Client: The binder covers a largely helical, arginine-rich surface on a Sphingomonadales response regulator, possibly one domain of it.

The target is: MSTSRKIMLVDDDPAVRAALVFSLELHGFDVETCANGEETIECANWRSAACLVIEQRLAEANGLALLSRLRRRGLLAPAVILTTNPTRRLRRQVSQAGAALVEKPLLTDTLVAALHLLTGDGRAAASTAAAGRPLGQFSGGKPSPPCQ

The starting antibody Fv is: VH: QVQLQQSDAELVKPGASVKISCKASGYTFTSYSIHWAKQKPEQGLEWIGYIYPYNGRTKYNEKFKGKATLTADKSSSTAYMQLNSLTSEDSAVYFCKRDDEDHWGQGTTLTVSS VL: DIQMTQSPASLSVSVGETVTITCRASENIDNSLAWYQQKQGKSPQLLVYAAKQLEDGVPSRFSGSGSGTQYSLKINSLQSEDFGSYYCQHNYKYVYTFGGGTRLEIK

Here is the predicted structure of the unmutated complex.
Amino acid sequence: MSTSRKIMLVDDDPAVRAALVFSLELHGFDVETCANGEETIECANWRSAACLVIEQRLAEANGLALLSRLRRRGLLAPAVILTTNPTRRLRRQVSQAGAALVEKPLLTDTLVAALHLLTGDGRAAASTAAAGRPLGQFSGGKPSPPCQ
Amino acid sequence: QVQLQQSDAELVKPGASVKISCKASGYTFTSYSIHWAKQKPEQGLEWIGYIYPYNGRTKYNEKFKGKATLTADKSSSTAYMQLNSLTSEDSAVYFCKRDDEDHWGQGTTLTVSS
Amino acid sequence: DIQMTQSPASLSVSVGETVTITCRASENIDNSLAWYQQKQGKSPQLLVYAAKQLEDGVPSRFSGSGSGTQYSLKINSLQSEDFGSYYCQHNYKYVYTFGGGTRLEIK
């Protein structure tokens, strides 16, 4: 199994985990799930992941705190933080952590495009990266206006 | 800015108990664990344990089970370490630290003396 | 329990020298190892995490290496501010153990 396709998904909502596993596997990803941060760290399955997808609002943890713990244990793979209605402060914190942000509600193409870009898969990345858009913020909304 | 402010130095008698505090500010207290470490002069650092304030979960170095008790008060954003049945071996500087990150308290010196 | 053996316990060296401090774990810790510097009377400060990753703001003369059970911290071209104590610490699977420390003294 190629590590370029392995995704570690951390979310404490079993319905969200099931829906995302189904959607991401349809797009060729091999998804492993954890319900919380402690499970994630103790199982060590995250070490072989090509990308992590971490819910910001976990019932027992902050998603950025979990990312920090994993980075302190040697996580080198890129990470995506999932959140609803992020504040400007949270967007800055995710960017400063070197992670991508994907907003809920999830449009299937938005998360999939982010994962292809972050894992180096050329299929979705080719269609979105050709515009030169920097990594960081992914949403289903309109692109930002160009600078004058 | 993350800050961990520890309580003042303590001078106590053998056999007593002491409770050292670590007041957190500049972040969401319940989102990160608080670790504790002991440092005797010329003996280096020893990890004592951690507490996750969100749910009170603790984990201890086996050496300190029964000696140390970690608690947290969400309403005051303060973590506590109680040390029981004090002896001269407990005389040390005690540090708190946030999670796996480089955010330390300033240390609290405990002197156990008759 | 995973034991950490750090050596040497102390070094007396001059500014400009290169220093290597080692830390051995009793079992594989999968690079879950940090190095701390501590100045007299101060809190420890993180230098290296995950065996090899330099903390932001730490001078590039510091480097970490190793894997499995054997790890090292190297300080190239020692500066006067580098004197103090050094500790390794593993954080493998939510267990945390410090090495015995190395006191680095000016010759």

Consultant: That surface includes target Arg47, Arg69, Arg72 and Arg73, along with Glu38, Glu42 and a loop around Glu60. Numbering is sequential along each chain. All structures and binding outcomes here are computed predictions, not measurements.

Client: Light-chain Ser32 hydrogen-bonds to target Arg47. Does Ser32Trp leave binding intact?

Consultant: No, it severely impairs predicted binding. No reliable pose emerges; tryptophan probably sacrifices the hydrogen bond and crowds the site.

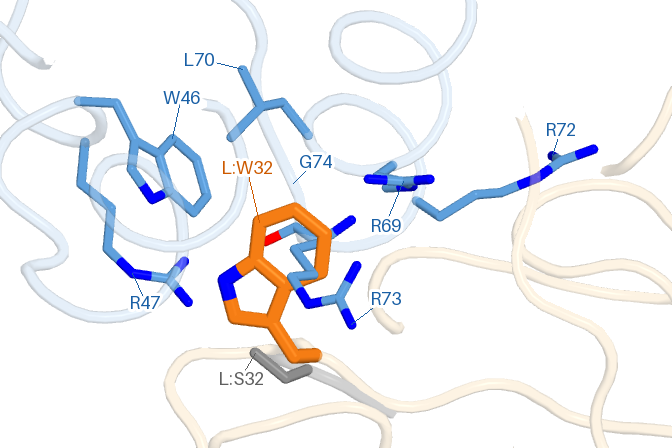
Light-chain Ser32Trp near target Arg47 and Arg73, with the old side chain gray, the new one orange and target residues blue. Each close-up shows one of several predicted models, with close polar atoms joined by dashes; the description keeps to bonds found in a majority of the models.

Client: Heavy-chain Glu101 grazes target Arg72, and light-chain Lys93 grazes target Glu42. Assess whether Glu101Tyr with Lys93Asn damages binding.

Consultant: It doesn't; predicted binding is stable, and the incumbent stays. The tyrosine rests against target Arg72 and hydrogen-bonds to its backbone, while the asparagine remains peripheral. A backbone hydrogen bond to target Arg47 shifts from light-chain Asp30 to light-chain Tyr92. The added contacts bring no evident gain.

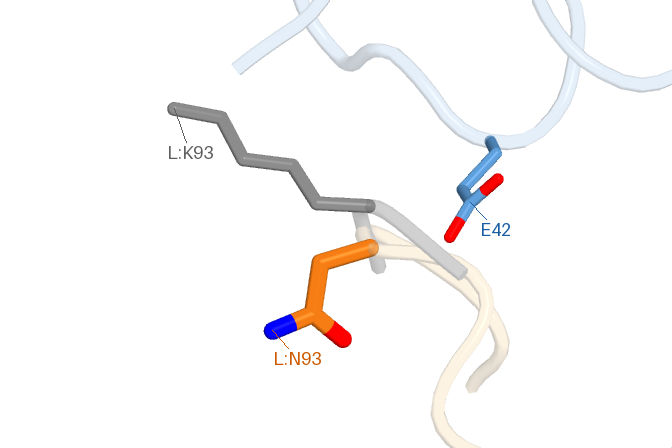
Light-chain Lys93Asn beside target Glu42.

Client: Heavy-chain Ser31 brushes target Asn62, Ala65 and Arg69, and heavy-chain Tyr32 lies against that alanine. What happens if we go with Ser31Arg and Tyr32His?

Consultant: Predicted binding gets much weaker, with no dependable pose. Arginine may be repelled by target Arg69, or histidine may cover the alanine poorly.

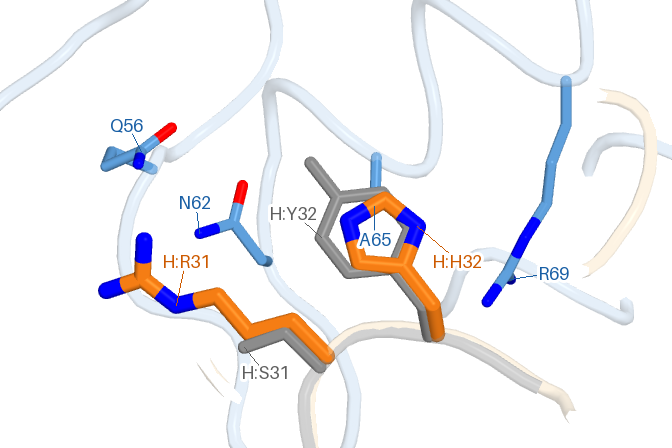
Heavy-chain Ser31Arg and Tyr32His near target Asn62, Ala65 and Arg69.

Client: Heavy-chain Arg57 forms a salt bridge with target Glu38. Light-chain Tyr94 contacts target Glu38, Ile41, Glu42 and Arg73 and hydrogen-bonds to Arg69. Can you tell me whether Arg57Tyr with Tyr94Trp damages the interface?

Consultant: Yes, binding is expected to suffer greatly. The new contacts are uncertain; lost charge pairing, extra bulk or both could be responsible.

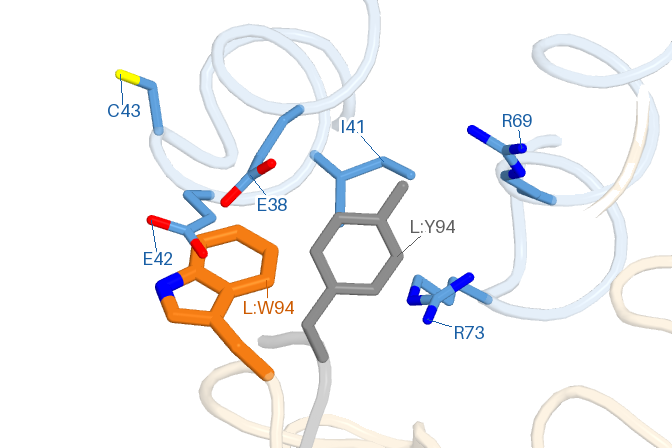
Light-chain Tyr94Trp among target Glu38, Ile41, Glu42 and Arg69.

Client: Heavy-chain Asn55 has no lasting contact, while heavy-chain Arg57 pairs with target Glu38. How would you describe the impact of Asn55Asp with Arg57Gly?

Consultant: Strongly negative, by prediction, and the pose is unresolved. Removing a positive charge and adding a negative one probably sits badly with target Glu38 and Glu60.

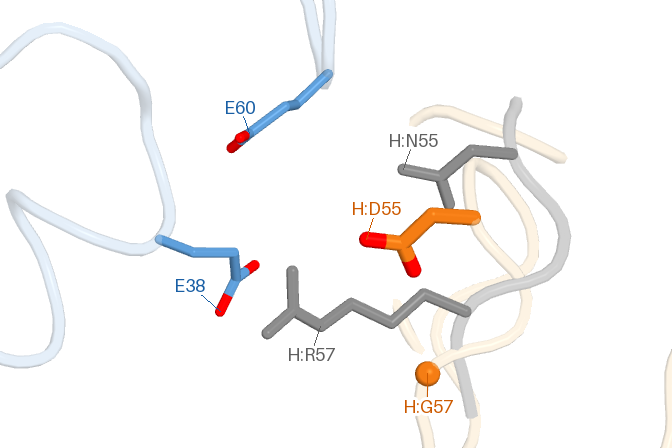
Heavy-chain Asn55Asp and Arg57Gly near target Glu38 and Glu60.

Client: Heavy-chain Asp99 salt-bridges to target Arg69, and light-chain Ser32 bonds to target Arg47. Could you help me understand how Asp99Trp with Ser32Asp affects recognition?

Consultant: Modelled recognition suffers badly, leaving no trustworthy pose. Replacing a salt bridge with a bulky ring is a plausible cause, though this round cannot separate the edits.

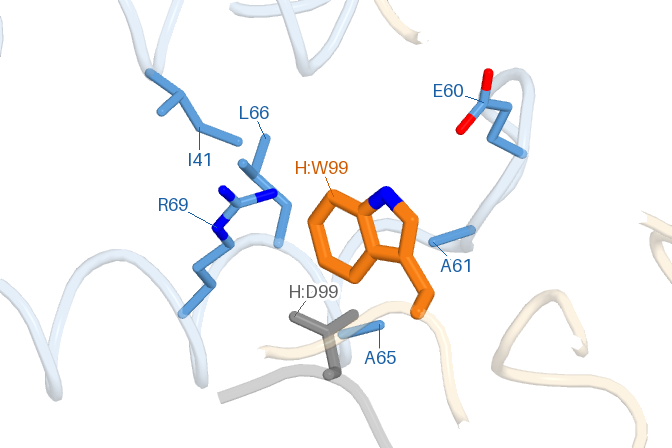
Heavy-chain Asp99Trp near target Ala65 and Arg69.

Client: Light-chain Ala50 lightly touches the target from Arg71 to Gly74. Does Ala50Glu leave binding intact?

Consultant: No, predicted binding falls sharply, and the placement is uncertain. An acid looks attractive beside arginines, but there may be room only for a small side chain.

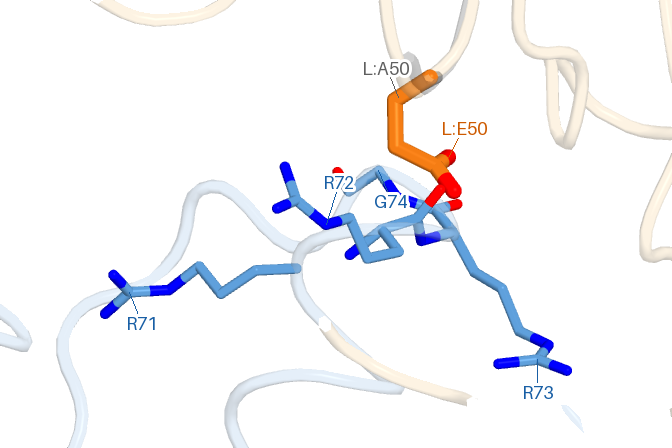
Light-chain Ala50Glu beside target Arg71, Arg72, Arg73 and Gly74.

Client: Heavy-chain Tyr54 lies against target Ala59 and Glu60, hydrogen-bonding to the alanine's backbone, and heavy-chain Arg57 pairs with target Glu38. Assess whether Tyr54Glu with Arg57Lys damages binding.

Consultant: It doesn't; predicted binding improves, and both edits enter the incumbent. Lysine keeps the salt bridge, while glutamate only skims target Ala59. Retaining the positive charge may help, but the contacts don't explain the gain, and neither edit can be credited alone.

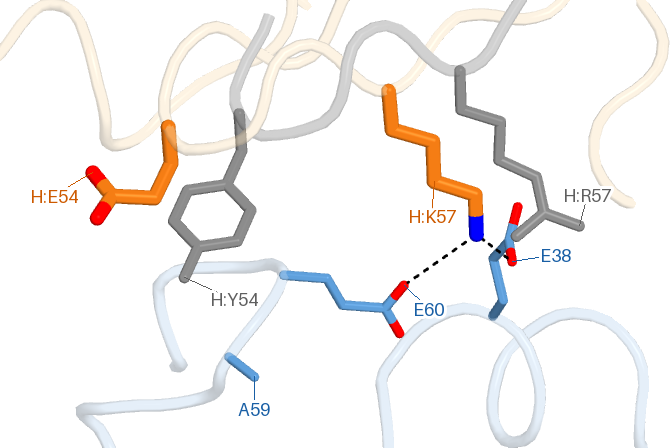
Heavy-chain Tyr54Glu and Arg57Lys with target Glu38, Ala59 and Glu60.

Client: In this incumbent, heavy-chain Asp99 both presses against target Arg69 and salt-bridges to it. What happens with Asp99Glu?

Consultant: Predicted binding gets weaker. The salt bridge survives but the packing goes, suggesting that the longer acid fits less snugly.

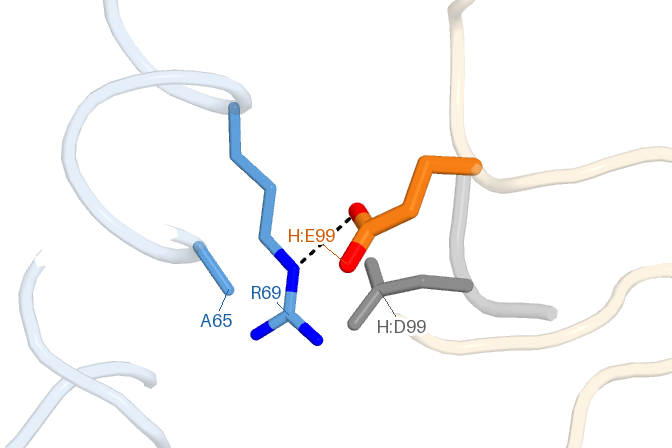
Heavy-chain Asp99Glu with target Ala65 and Arg69.

Client: Light-chain Asp30 rests against target Arg47. Would you be able to tell me whether Asp30Trp damages the interface?

Consultant: Yes, predicted binding suffers heavily, without a settled pose. A small acid probably suits that arginine better than a large neutral ring does.

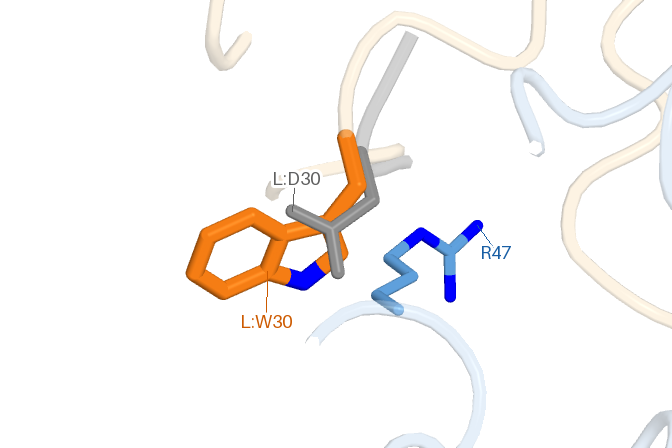
Light-chain Asp30Trp beside target Arg47.

Client: How would you describe the impact of combining heavy-chain Asp99Glu and light-chain Asp30Trp, where the aspartates meet target Arg69 and Arg47 respectively?

Consultant: Very negative, in the prediction. No clear pose appears, as with the tryptophan alone, so the glutamate apparently offers no rescue.

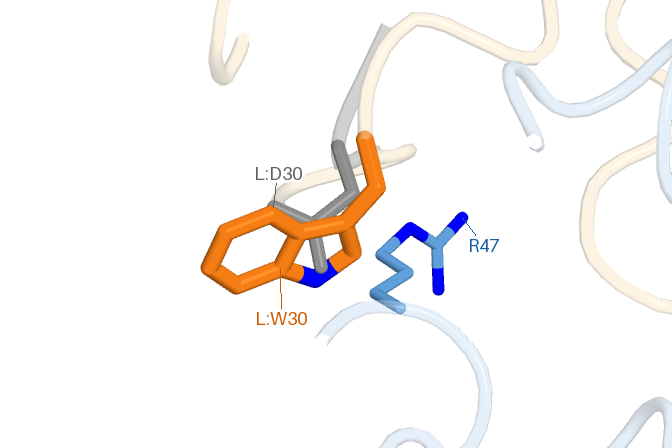
Light-chain Asp30Trp in the paired variant, near target Arg47.

Client: Light-chain Tyr49, in the framework, leans on target Arg72, and light-chain Tyr96 hydrogen-bonds to target Arg73. I wonder how Tyr49Phe with Tyr96Leu affects recognition.

Consultant: Predicted recognition suffers. Phenylalanine keeps the packing, but leucine makes no stable contact. Heavy-chain Asp100 loses its backbone hydrogen bond to target Arg72, while heavy-chain Ser33 gains a bond to target Arg69. The lost bond to target Arg73 may matter most, though neither edit is isolated.

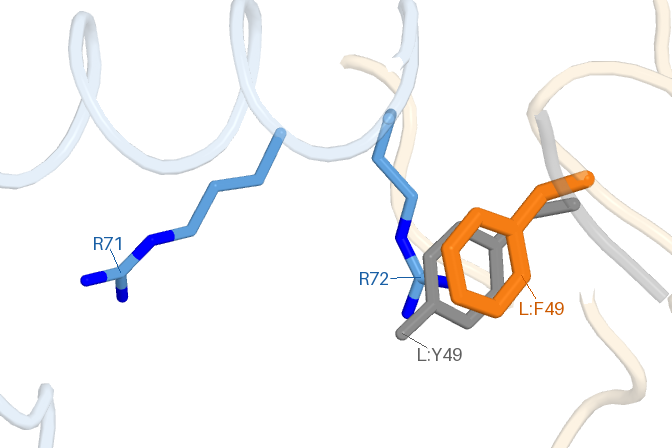
Light-chain Tyr49Phe beside target Arg71 and Arg72.

Client: Heavy-chain Asp100 salt-bridges to target Arg73 and holds target Arg72 through packing and a backbone hydrogen bond. Light-chain Tyr49 also meets that Arg72. Does Asp100Trp with Tyr49Glu leave binding intact?

Consultant: No, it greatly impairs computed binding. The pose is unreliable, but giving up both a salt bridge and aromatic packing probably loosens the hold on these arginines.

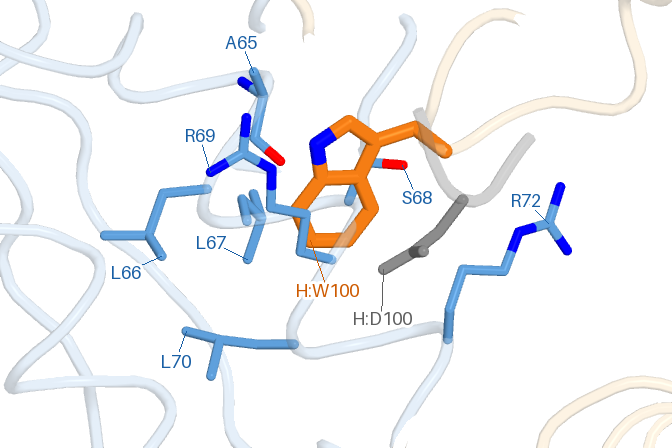
Heavy-chain Asp100Trp near target Ser68, Arg69 and Arg72.

Client: Heavy-chain Ser33 just reaches target Arg69, and heavy-chain Asp100 engages target Arg72 and Arg73. Assess whether Ser33Ala with Asp100Glu damages binding.

Consultant: It does; predicted binding suffers. Alanine remains marginal. Glutamate keeps the salt bridge and backbone bond but shifts its packing from target Arg72 to Arg69, and light-chain Tyr49 picks up target Arg71. The longer acid may fit less well, or the missing hydroxyl may matter.

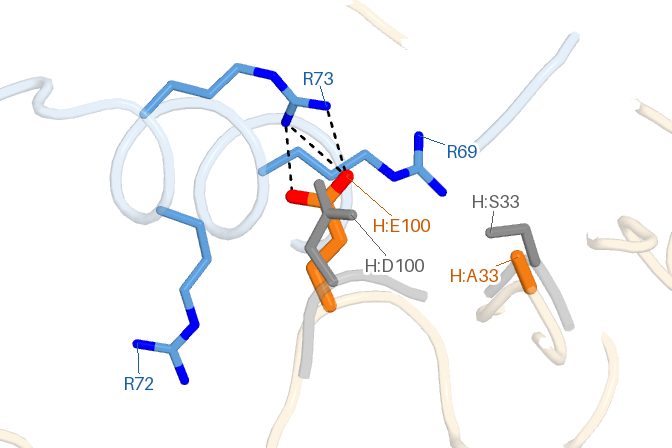
Heavy-chain Ser33Ala and Asp100Glu with target Arg69, Arg72 and Arg73.

Client: Light-chain Tyr94 now sits against target Glu38 and Ile41 and hydrogen-bonds to Arg69. What happens if we go with Tyr94Asn?

Consultant: Predicted binding improves greatly, and the edit joins the incumbent. Asparagine keeps the contacts with target Ile41 and Arg69 and hydrogen-bonds to Glu38. Heavy-chain Tyr50 and Tyr52 also gain bonds to that glutamate, and heavy-chain Ser31 bonds to target Asn62, backbone to backbone. A compact amide can both donate and accept hydrogen bonds, and it probably lets the heavy chain settle closer.

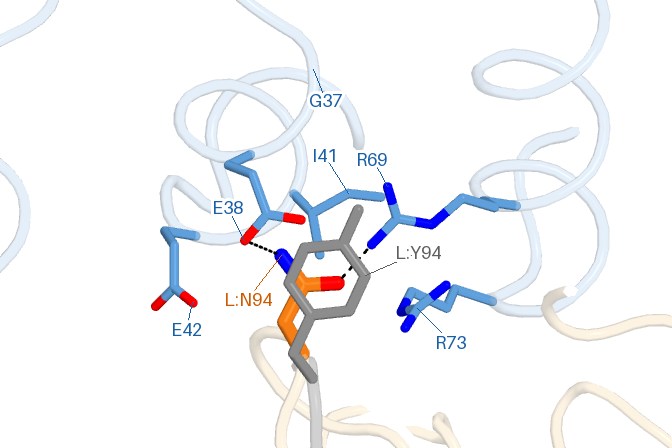
Light-chain Tyr94Asn among target Glu38, Ile41 and Arg69.

Client: Light-chain Asn91 lies against target Arg73 and makes a backbone hydrogen bond to it. How would you describe the impact of Asn91Asp?

Consultant: Negative, the prediction says. Despite its complementary charge, aspartate hardly contacts the arginine. The newly gained heavy-chain bonds to target Glu38 and Asn62 vanish, while heavy-chain Thr30 and Ser31 pick up target Glu60 and Ala61 respectively, suggesting that the binder shifts.

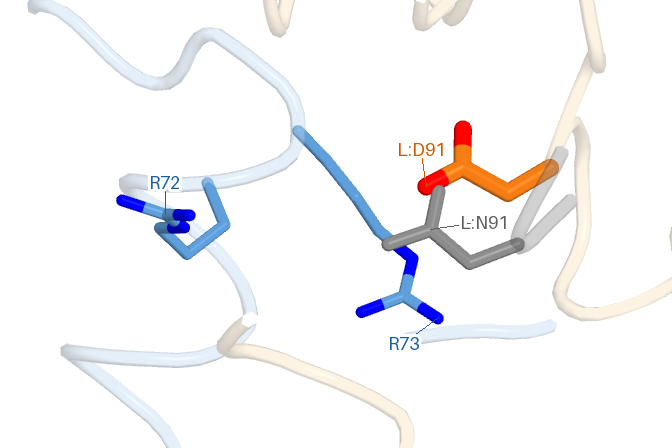
Light-chain Asn91Asp near target Arg72 and Arg73.

Client: Which design comes out best overall?

Consultant: The incumbent carrying heavy-chain Tyr54Glu and Arg57Lys with light-chain Tyr94Asn. It is predicted to bind far better than the start, with a confidently modelled interface.

Its sequence is: VH: QVQLQQSDAELVKPGASVKISCKASGYTFTSYSIHWAKQKPEQGLEWIGYIYPENGKTKYNEKFKGKATLTADKSSSTAYMQLNSLTSEDSAVYFCKRDDEDHWGQGTTLTVSS VL: DIQMTQSPASLSVSVGETVTITCRASENIDNSLAWYQQKQGKSPQLLVYAAKQLEDGVPSRFSGSGSGTQYSLKINSLQSEDFGSYYCQHNYKNVYTFGGGTRLEIK

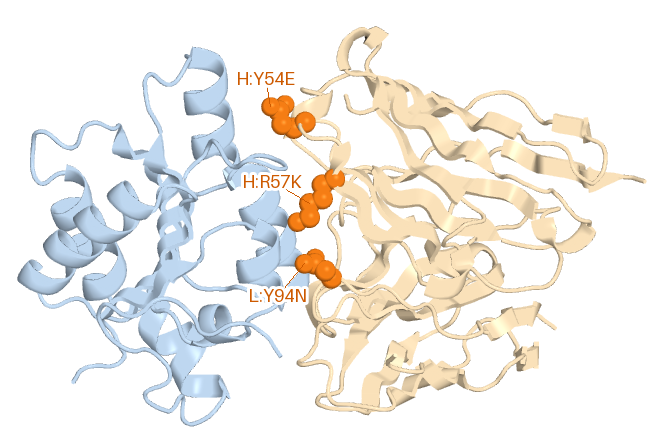
The whole final complex, target pale blue and binder pale orange, with side chains that differ from the start as orange spheres.

Client: So what does this target want from a binder?

Consultant: The predictions favor closely fitted partners for its arginines. Short acids at heavy-chain Asp99 and Asp100 pair with target Arg69 and Arg73. Light-chain Tyr49 and Glu55 give target Arg72 a ring and a countercharge, light-chain Asn91 and Tyr96 give target Arg73 neutral hydrogen bonds, and the small light-chain Asp30 and Ser32 meet target Arg47.

Around target Glu38, they favor a compact amide at light-chain position 94, supported by heavy-chain Tyr50 and Tyr52. Heavy-chain Glu54 and Lys57 are favored as a pair, though neither is a notable contact in the final interface. Heavy-chain Ser31 and Tyr32 cover target Asn62 and Ala65.

They disfavor tryptophan at light-chain positions 30 and 32, a longer acid at heavy-chain position 99, and new acids at light-chain positions 50 and 91. Even on this arginine-rich surface, negative charge appears useful only where the side chain fits.